# Designing a minibinder for a TfoX N-terminal domain protein

A loop phenylalanine is the landmark of this site on the TfoX N-terminal domain-containing protein from Actinomycetes. Methionines, a tryptophan and several basic residues accompany it.

Target sequence: MPYDEQLAERVRAALAGRTVREVRMFGGLSFMVDERLTVAADSHGRLMLKIDPSRFDELVARPGAAQGEMRGRSMGPGWLVVDGTGTDSEDDLGRWVGEALAHRDSEG

Starting 92-residue minibinder: MSEEELRRLLKRVVRRMVRRDGKGLGEKALDFVGIIFDAIDKAEDPEWAYNNLSMVKMLVREQYPPGDPAAELLIRIIEELKRIIREFLASQ

Co-folded model of the target and the binder:
Amino acid sequence: MPYDEQLAERVRAALAGRTVREVRMFGGLSFMVDERLTVAADSHGRLMLKIDPSRFDELVARPGAAQGEMRGRSMGPGWLVVDGTGTDSEDDLGRWVGEALAHRDSEG
Amino acid sequence: MSEEELRRLLKRVVRRMVRRDGKGLGEKALDFVGIIFDAIDKAEDPEWAYNNLSMVKMLVREQYPPGDPAAELLIRIIEELKRIIREFLASQ
């Protein structure tokens, strides 16, 4: 599967009311909120998200979170990946999506 | 041209451009060349490859200072691949 369809549906619900374009790309299905990549659902049930880099140290310490990587190289402190243990509840998923939305909204 | 022939062409273009202009690329830039090959290989169709390449371009821009010669080469490669994909899609 190119992305986890169940996770993608949960992300759609969490983004209800926003202007979203869904784009297949590496790592799965990306959600472009106001035409900026905000979150993605990968094929292994992980959520990738763009965050405020200044919040990296706090956010990466939360359950299930890790540095976003591509081909073993860090994508930098603006990128997290969160596995299924970190997005298990709808509240936890919603909080992660909220972090990405807050970052995007703060950039204008 | 078939999508598999397109995939082979895109990879040939990457190899040619790196051979021609990529002397002295460091490990970080060579890792990005590998990511560009993955962008082609992991895509199920040309539109997905195009989108993968757009993401790689964004990452290159984030990870290099403005004007870095390695970043400029990587971006030239990505843009050439995207041009070829657009032409393929327009011809279908």
């Amino acid at each position: 599967m190119p992305y986890d369809e169940q996770l993608a549906e949960r992300v759609r619900a969490a983004l209800a009311g926003r202007t979203v374009r869904e784009v297949r790309m590496f790592g799965g299905l990306s959600f472009m909120v106001d035409e900026r990549l905000t979150v993605a659902a990968d094929s292994h049930g992980r959520l990738m998200l763009k965050i405020d880099p200044s919040r990296f140290d706090e956010l990466v310490a939360r359950p299930g979170a890790a540095q976003g990587e591509m081909r073993g190289r860090s994508m930098g402190p603006g990128w997290l990946v969160v596995d299924g243990t970190g997005t298990d509840s709808e509240d936890d998923l919603g909080r992660w999506v909220g972090e990405a939305l807050a970052h995007r909204d703060s950039e204008g | 041209m078939s999508e598999e022939e397109l995939r082979r062409l895109l990879k040939r273009v990457v190899r040619r451009m790196v051979r021609r202009d990529g002397k002295g690329l460091g490990e970080k830039a060579l890792d990005f060349v590998g990511i560009i090959f993955d962008a082609i290989d992991k895509a199920e169709d040309p539109e997905w490859a195009y989108n993968n390449l757009s993401m790689v371009k964004m990452l290159v821009r984030e990870q290099y200072p403005p004007g870095d010669p390695a970043a400029e080469l990587l971006i030239r490669i990505i843009e050439e691949l995207k041009r070829i994909i657009r032409e393929f899609l327009a011809s279908q």

All structures and outcomes here are computed predictions, untested by experiment. Each candidate mutates the current lead, the best binder so far.

## 1. K28Q/I35M/M55K

Binder Lys28 rests against target Arg73, Ile35 against target Met70 and Arg71, and Met55 among target Met25, Phe26, Met70 and Trp79. In this variant, predicted binding is far weaker than in the starting design. No reliable pose emerges. Burying a charge at position 55 is plausibly costly, but the three effects cannot be separated.

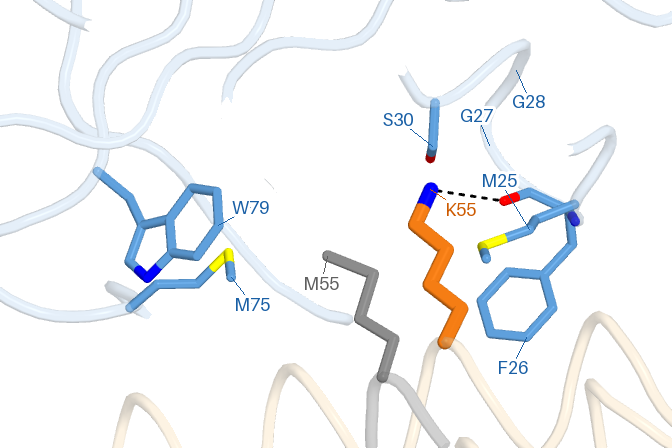
M55K near target Met25, Phe26 and Trp79, with the old side chain gray, the new one orange and target residues blue. The close-ups each come from a single predicted structure, whose polar contacts are dashed; the text follows the consensus of the predictions, so the two can differ.

## 2. D31K/W48D/Q63S

Binder Asp31 forms a salt bridge with target Arg73, Trp48 covers target Pro2, Arg24 and Met25, and Gln63 hydrogen-bonds to the target's Ser74 backbone. With these mutations, the complex is expected to form less readily. Lys31 touches Arg73 without a salt bridge, Asp48 only grazes Arg24, and Ser63 has no lasting partner. Any of these losses could contribute.

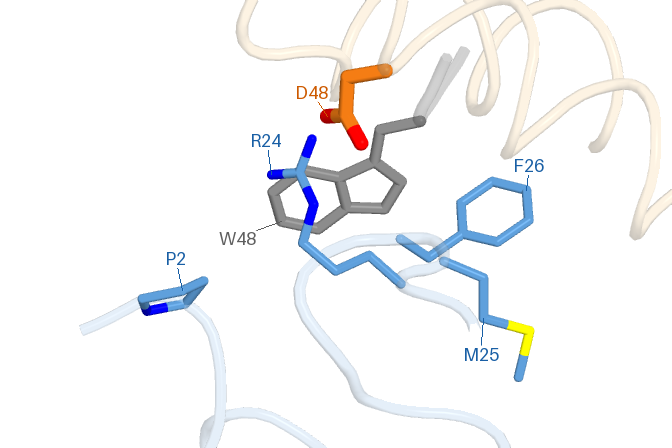
W48D beside target Pro2, Arg24, Met25 and Phe26.

## 3. I35L

Ile35, in binder helix 2, lies against target Met70 and Arg71. Where I35L is made, modelled affinity is roughly preserved. Leucine keeps both contacts and adds target Phe26, suggesting that either hydrophobic shape fits. The current lead keeps isoleucine.

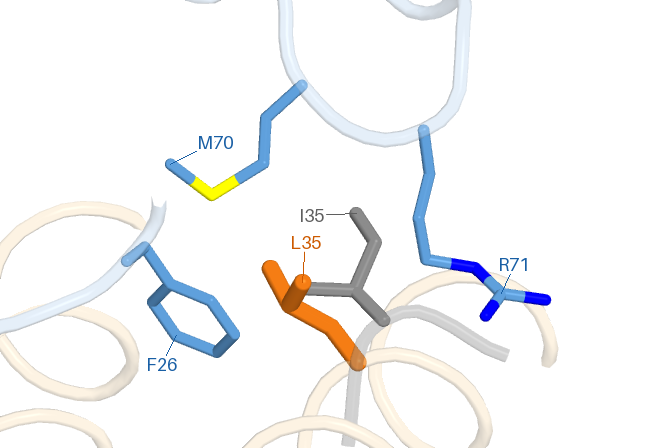
I35L beside target Phe26, Met70 and Arg71.

## 4. K28L/D31K/L59F

Binder Lys28 and Asp31 meet target Arg73, while Leu59 nestles against target Met70, Met75 and Trp79. With these mutations in place, the binder is predicted to fall far behind the current lead. Its placement is uncertain. Charge reversal beside Arg73 and crowding by the new ring are both possible causes.

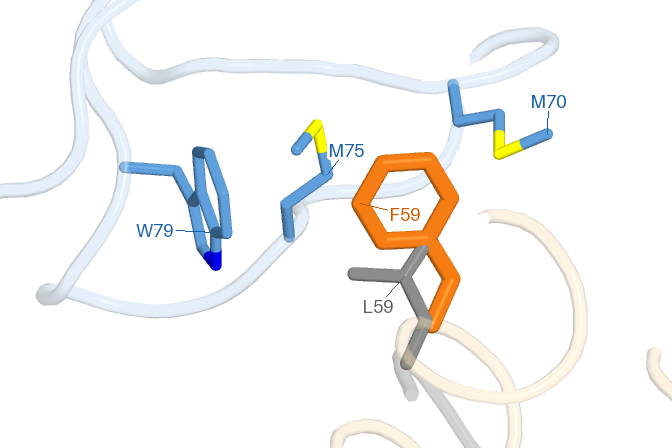
L59F among target Met70, Met75 and Trp79.

## 5. N52L

Asn52, in binder helix 3, touches target Met25 and Phe26 and hydrogen-bonds to the latter's backbone. Versus the current lead, N52L is predicted to be a much weaker binder. No dependable complex results. Leucine is similar in size but nonpolar, so losing the hydrogen bond probably matters.

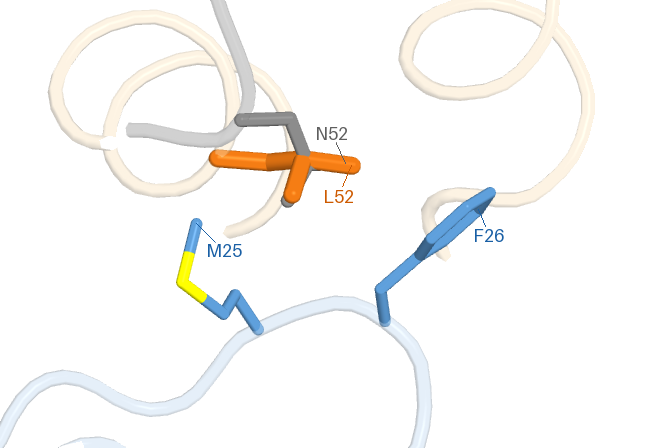
N52L beside target Met25 and Phe26.

## 6. N52V

Valine now replaces the same Asn52, partner to the target's Phe26 backbone. In this variant, the computed association is far weaker than in the current lead. The pose is unresolved. Valine is smaller than leucine, yet its side chain cannot hydrogen-bond either, again suggesting a need for polarity.

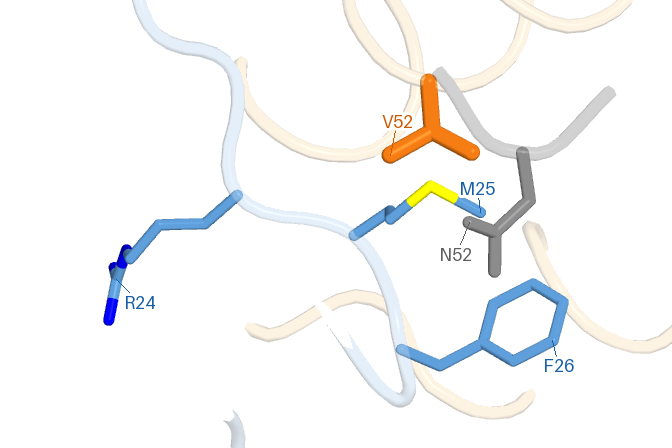
N52V beside target Arg24, Met25 and Phe26.

## 7. N51Y

Binder Asn51 lies along a target strand, touching Val23 and Met25 and hydrogen-bonding to the Arg24 backbone. If the binder undergoes N51Y, the complex is predicted to form much less readily. No trustworthy pose appears; tyrosine may be too bulky so close to the strand.

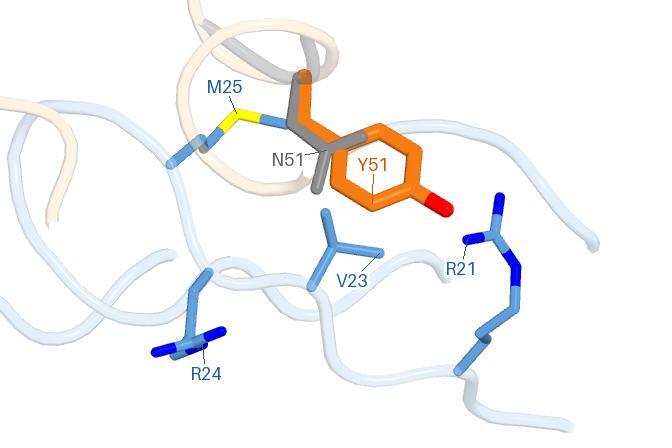
N51Y, overlaid on the earlier pose, near target Val23, Arg24 and Met25.

## 8. Q63F

Binder Gln63 hydrogen-bonds to the backbone of Ser74 in a target loop. Where Q63F is made, predicted affinity drops steeply. The binder cannot be placed reliably. A phenyl ring offers that backbone no comparable bond and may crowd the loop.

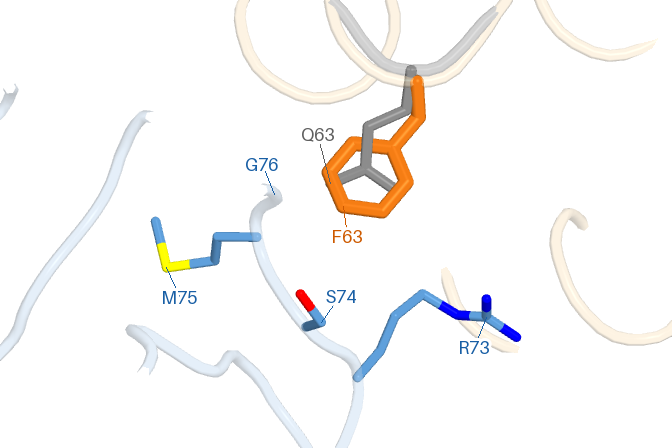
Q63F, overlaid on the earlier pose, near target Arg73, Ser74 and Met75.

## 9. N52S

Serine replaces binder Asn52, which contacts target Met25 and Phe26. With N52S in place, the binder is predicted to outbind the current lead by a wide margin. Ser52 keeps the hydrogen bond to Phe26, and binder Asp38 and Trp48 gain contact with that residue. Position 52 no longer touches Met25, and binder Asn51 loses its bond to the target backbone. A smaller polar side chain may let the helices settle around Phe26. This candidate becomes the current lead.

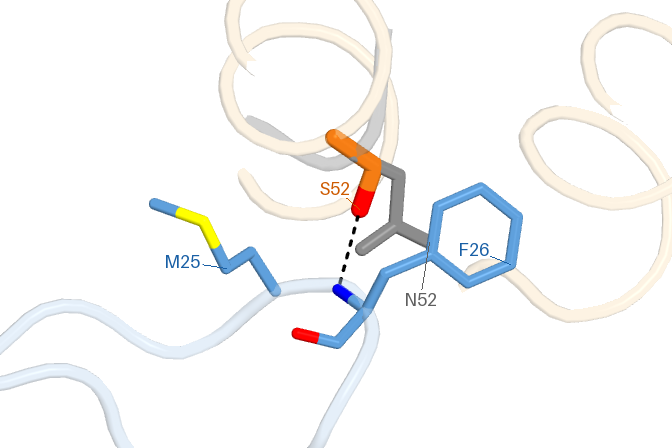
N52S beside target Met25 and Phe26.

## 10. I35E/D45W/Q63D

Binder Ile35 now touches target Phe26, Met70 and Arg71. Asp45, in a binder loop, pairs with target Arg24, and Gln63 bonds to target Ser74. Versus the current lead, this variant is expected to bind far more weakly. Without a credible pose, we can only suspect the lost salt bridge, the shortened side chain at 63 or the charge beside nonpolar residues.

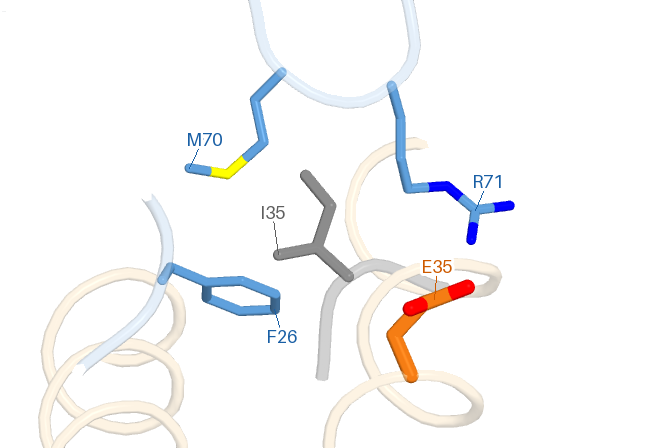
I35E, overlaid on the earlier pose, near target Phe26, Met70 and Arg71.

## 11. W48Q

Binder Trp48 leans on target Arg24, Met25 and Phe26. In the W48Q variant, modelled binding is about as strong as in the current lead. Gln48 still touches Arg24 and Met25 and adds a hydrogen bond to the target's Gly27 backbone, perhaps compensating for the missing ring. The mutation is not carried forward.

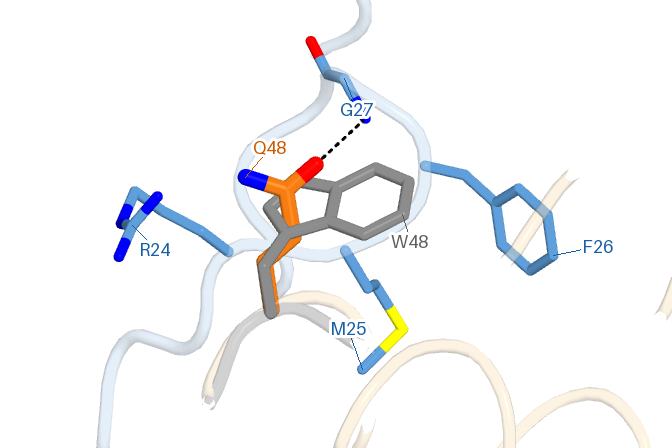
W48Q beside target Arg24, Met25, Phe26 and Gly27.

## 12. I35L/A39E/E62Y

Binder Ile35 and Ala39 both touch target Phe26, while Glu62 forms a salt bridge with target Lys50 and a hydrogen bond with target Trp79. After these mutations, the complex is expected to form far less readily. Tyr62 shifts to the target loop from Ser74 to Pro77, Glu39 merely brushes Phe26, and several other contacts with Phe26 vanish. Since I35L alone was tolerated earlier, the other two mutations are likelier causes.

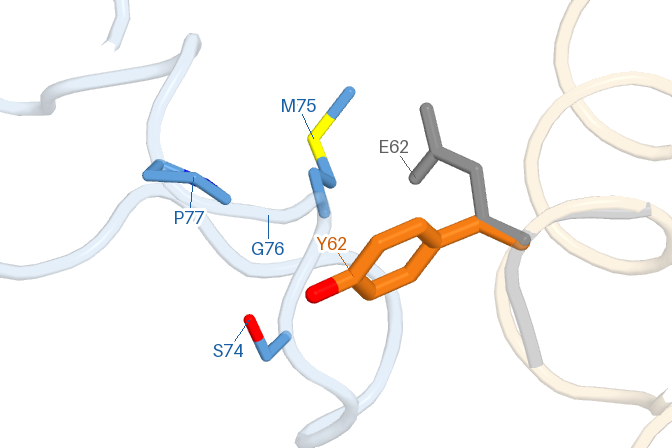
E62Y, with the old binder overlaid on the new pose, near target Ser74 through Pro77.

## 13. G34E/A39K/Q63N

The backbone of binder Gly34 hydrogen-bonds to target Arg71, Ala39 meets target Phe26, and Gln63 reaches target Ser74. Where these mutations are made, computed affinity falls sharply. No clear pose remains. Long charged side chains may not fit at 34 and 39, though no single mutation can be blamed.

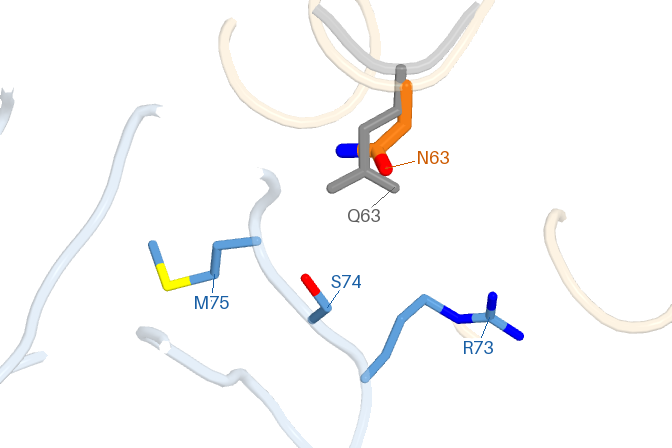
Q63N, overlaid on the earlier pose, near target Arg73, Ser74 and Met75.

## 14. M55V

Binder Met55 reaches among target Met25, Leu37, Met70 and Trp79. With M55V in place, the binder is predicted to greatly underperform the current lead. Val55 touches only target Val23 and Met25. Hydrophobicity alone seems insufficient: spanning this patch probably takes methionine's length and flexibility.

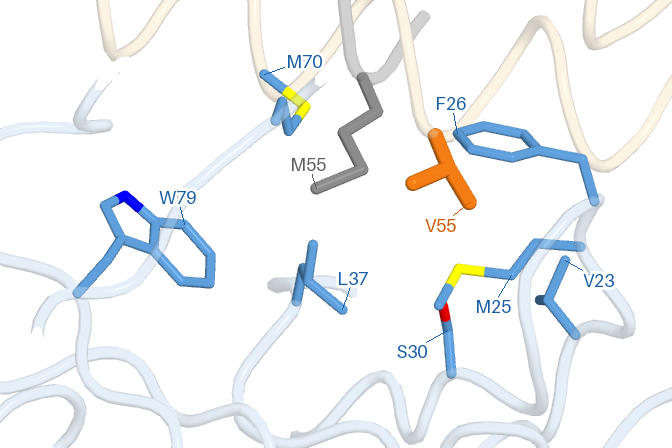
M55V with target Val23, Met25, Leu37, Met70 and Trp79.

## 15. E27I/A39G/L59E

Binder Glu27 grazes target Arg73, Ala39 touches target Phe26, and Leu59 sits against target Met70, Met75 and Trp79. Versus the current lead, this candidate is predicted to be much the weaker binder. Its pose is undetermined. A carboxylate in the hydrophobic patch may be costly, and glycine may loosen helix 2.

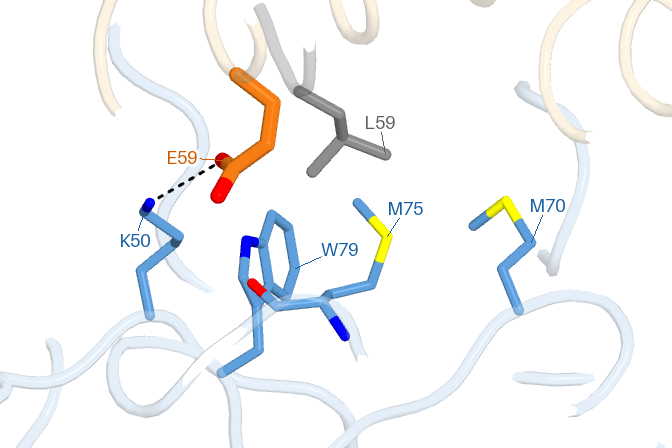
L59E near target Lys50, Met70, Met75 and Trp79.

## 16. W48E/S52N/L81A

Binder Trp48 covers target Arg24, Met25 and Phe26, Ser52 bonds to the Phe26 backbone, and Leu81, in binder helix 4, makes no consistent target contact. In this variant, predicted binding is stronger than in the current lead. Glu48 forms a salt bridge with Arg24 and hydrogen-bonds to the target backbone at Phe26 and Gly27. Asn52 keeps the Phe26 bond, and binder Asn51 regains its bond to the Arg24 backbone. Glutamate may combine glutamine's reach with a useful charge, but its contribution is not isolated. All three mutations are kept.

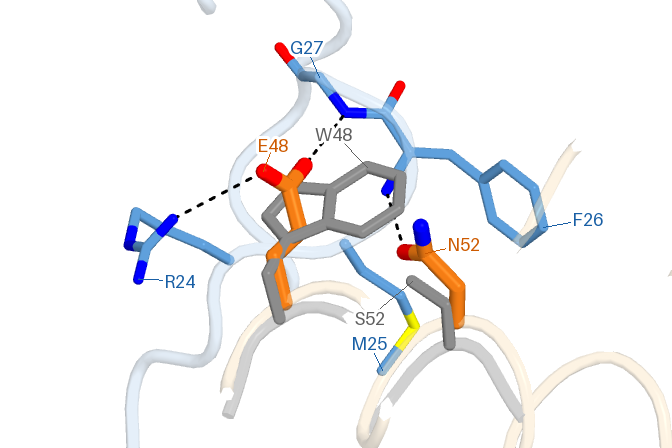
W48E and S52N beside target Arg24, Met25, Phe26 and Gly27.

## The resulting design

Candidate 16 is the best overall, with a confidently modelled interface and far better predicted binding than the start. Because position 52 returns to asparagine, its net mutations are W48E/L81A.

Final sequence: MSEEELRRLLKRVVRRMVRRDGKGLGEKALDFVGIIFDAIDKAEDPEEAYNNLSMVKMLVREQYPPGDPAAELLIRIIEEAKRIIREFLASQ

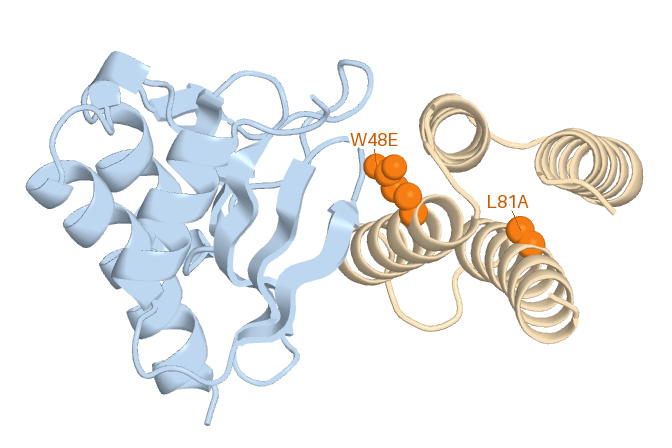
The final complex, with the target pale blue, the binder pale orange and side chains that differ from the start as orange spheres.

## What this target wants

The predictions favor a hydrophobic center: binder Met55 and Leu59 against the target's methionines and Trp79, Ala39 and Val56 against target Phe26, and isoleucine or leucine at 35.

Around it, they favor hydrogen bonds to the target backbone from binder Glu48, Asn51, Gln63 and serine or asparagine at 52. Acidic binder residues complete the interface: Asp31 pairs with target Arg73, Asp38 with target Arg71, Glu62 with target Lys50, and Asp45, Glu47 and Glu48 with target Arg24.

Single mutations argue against nonpolar side chains at 52, aromatic rings at 51 or 63, and a short branched residue at 55. Charges at 35, 39, 55 or 59 also look unfavorable, although that evidence comes only from combined mutations.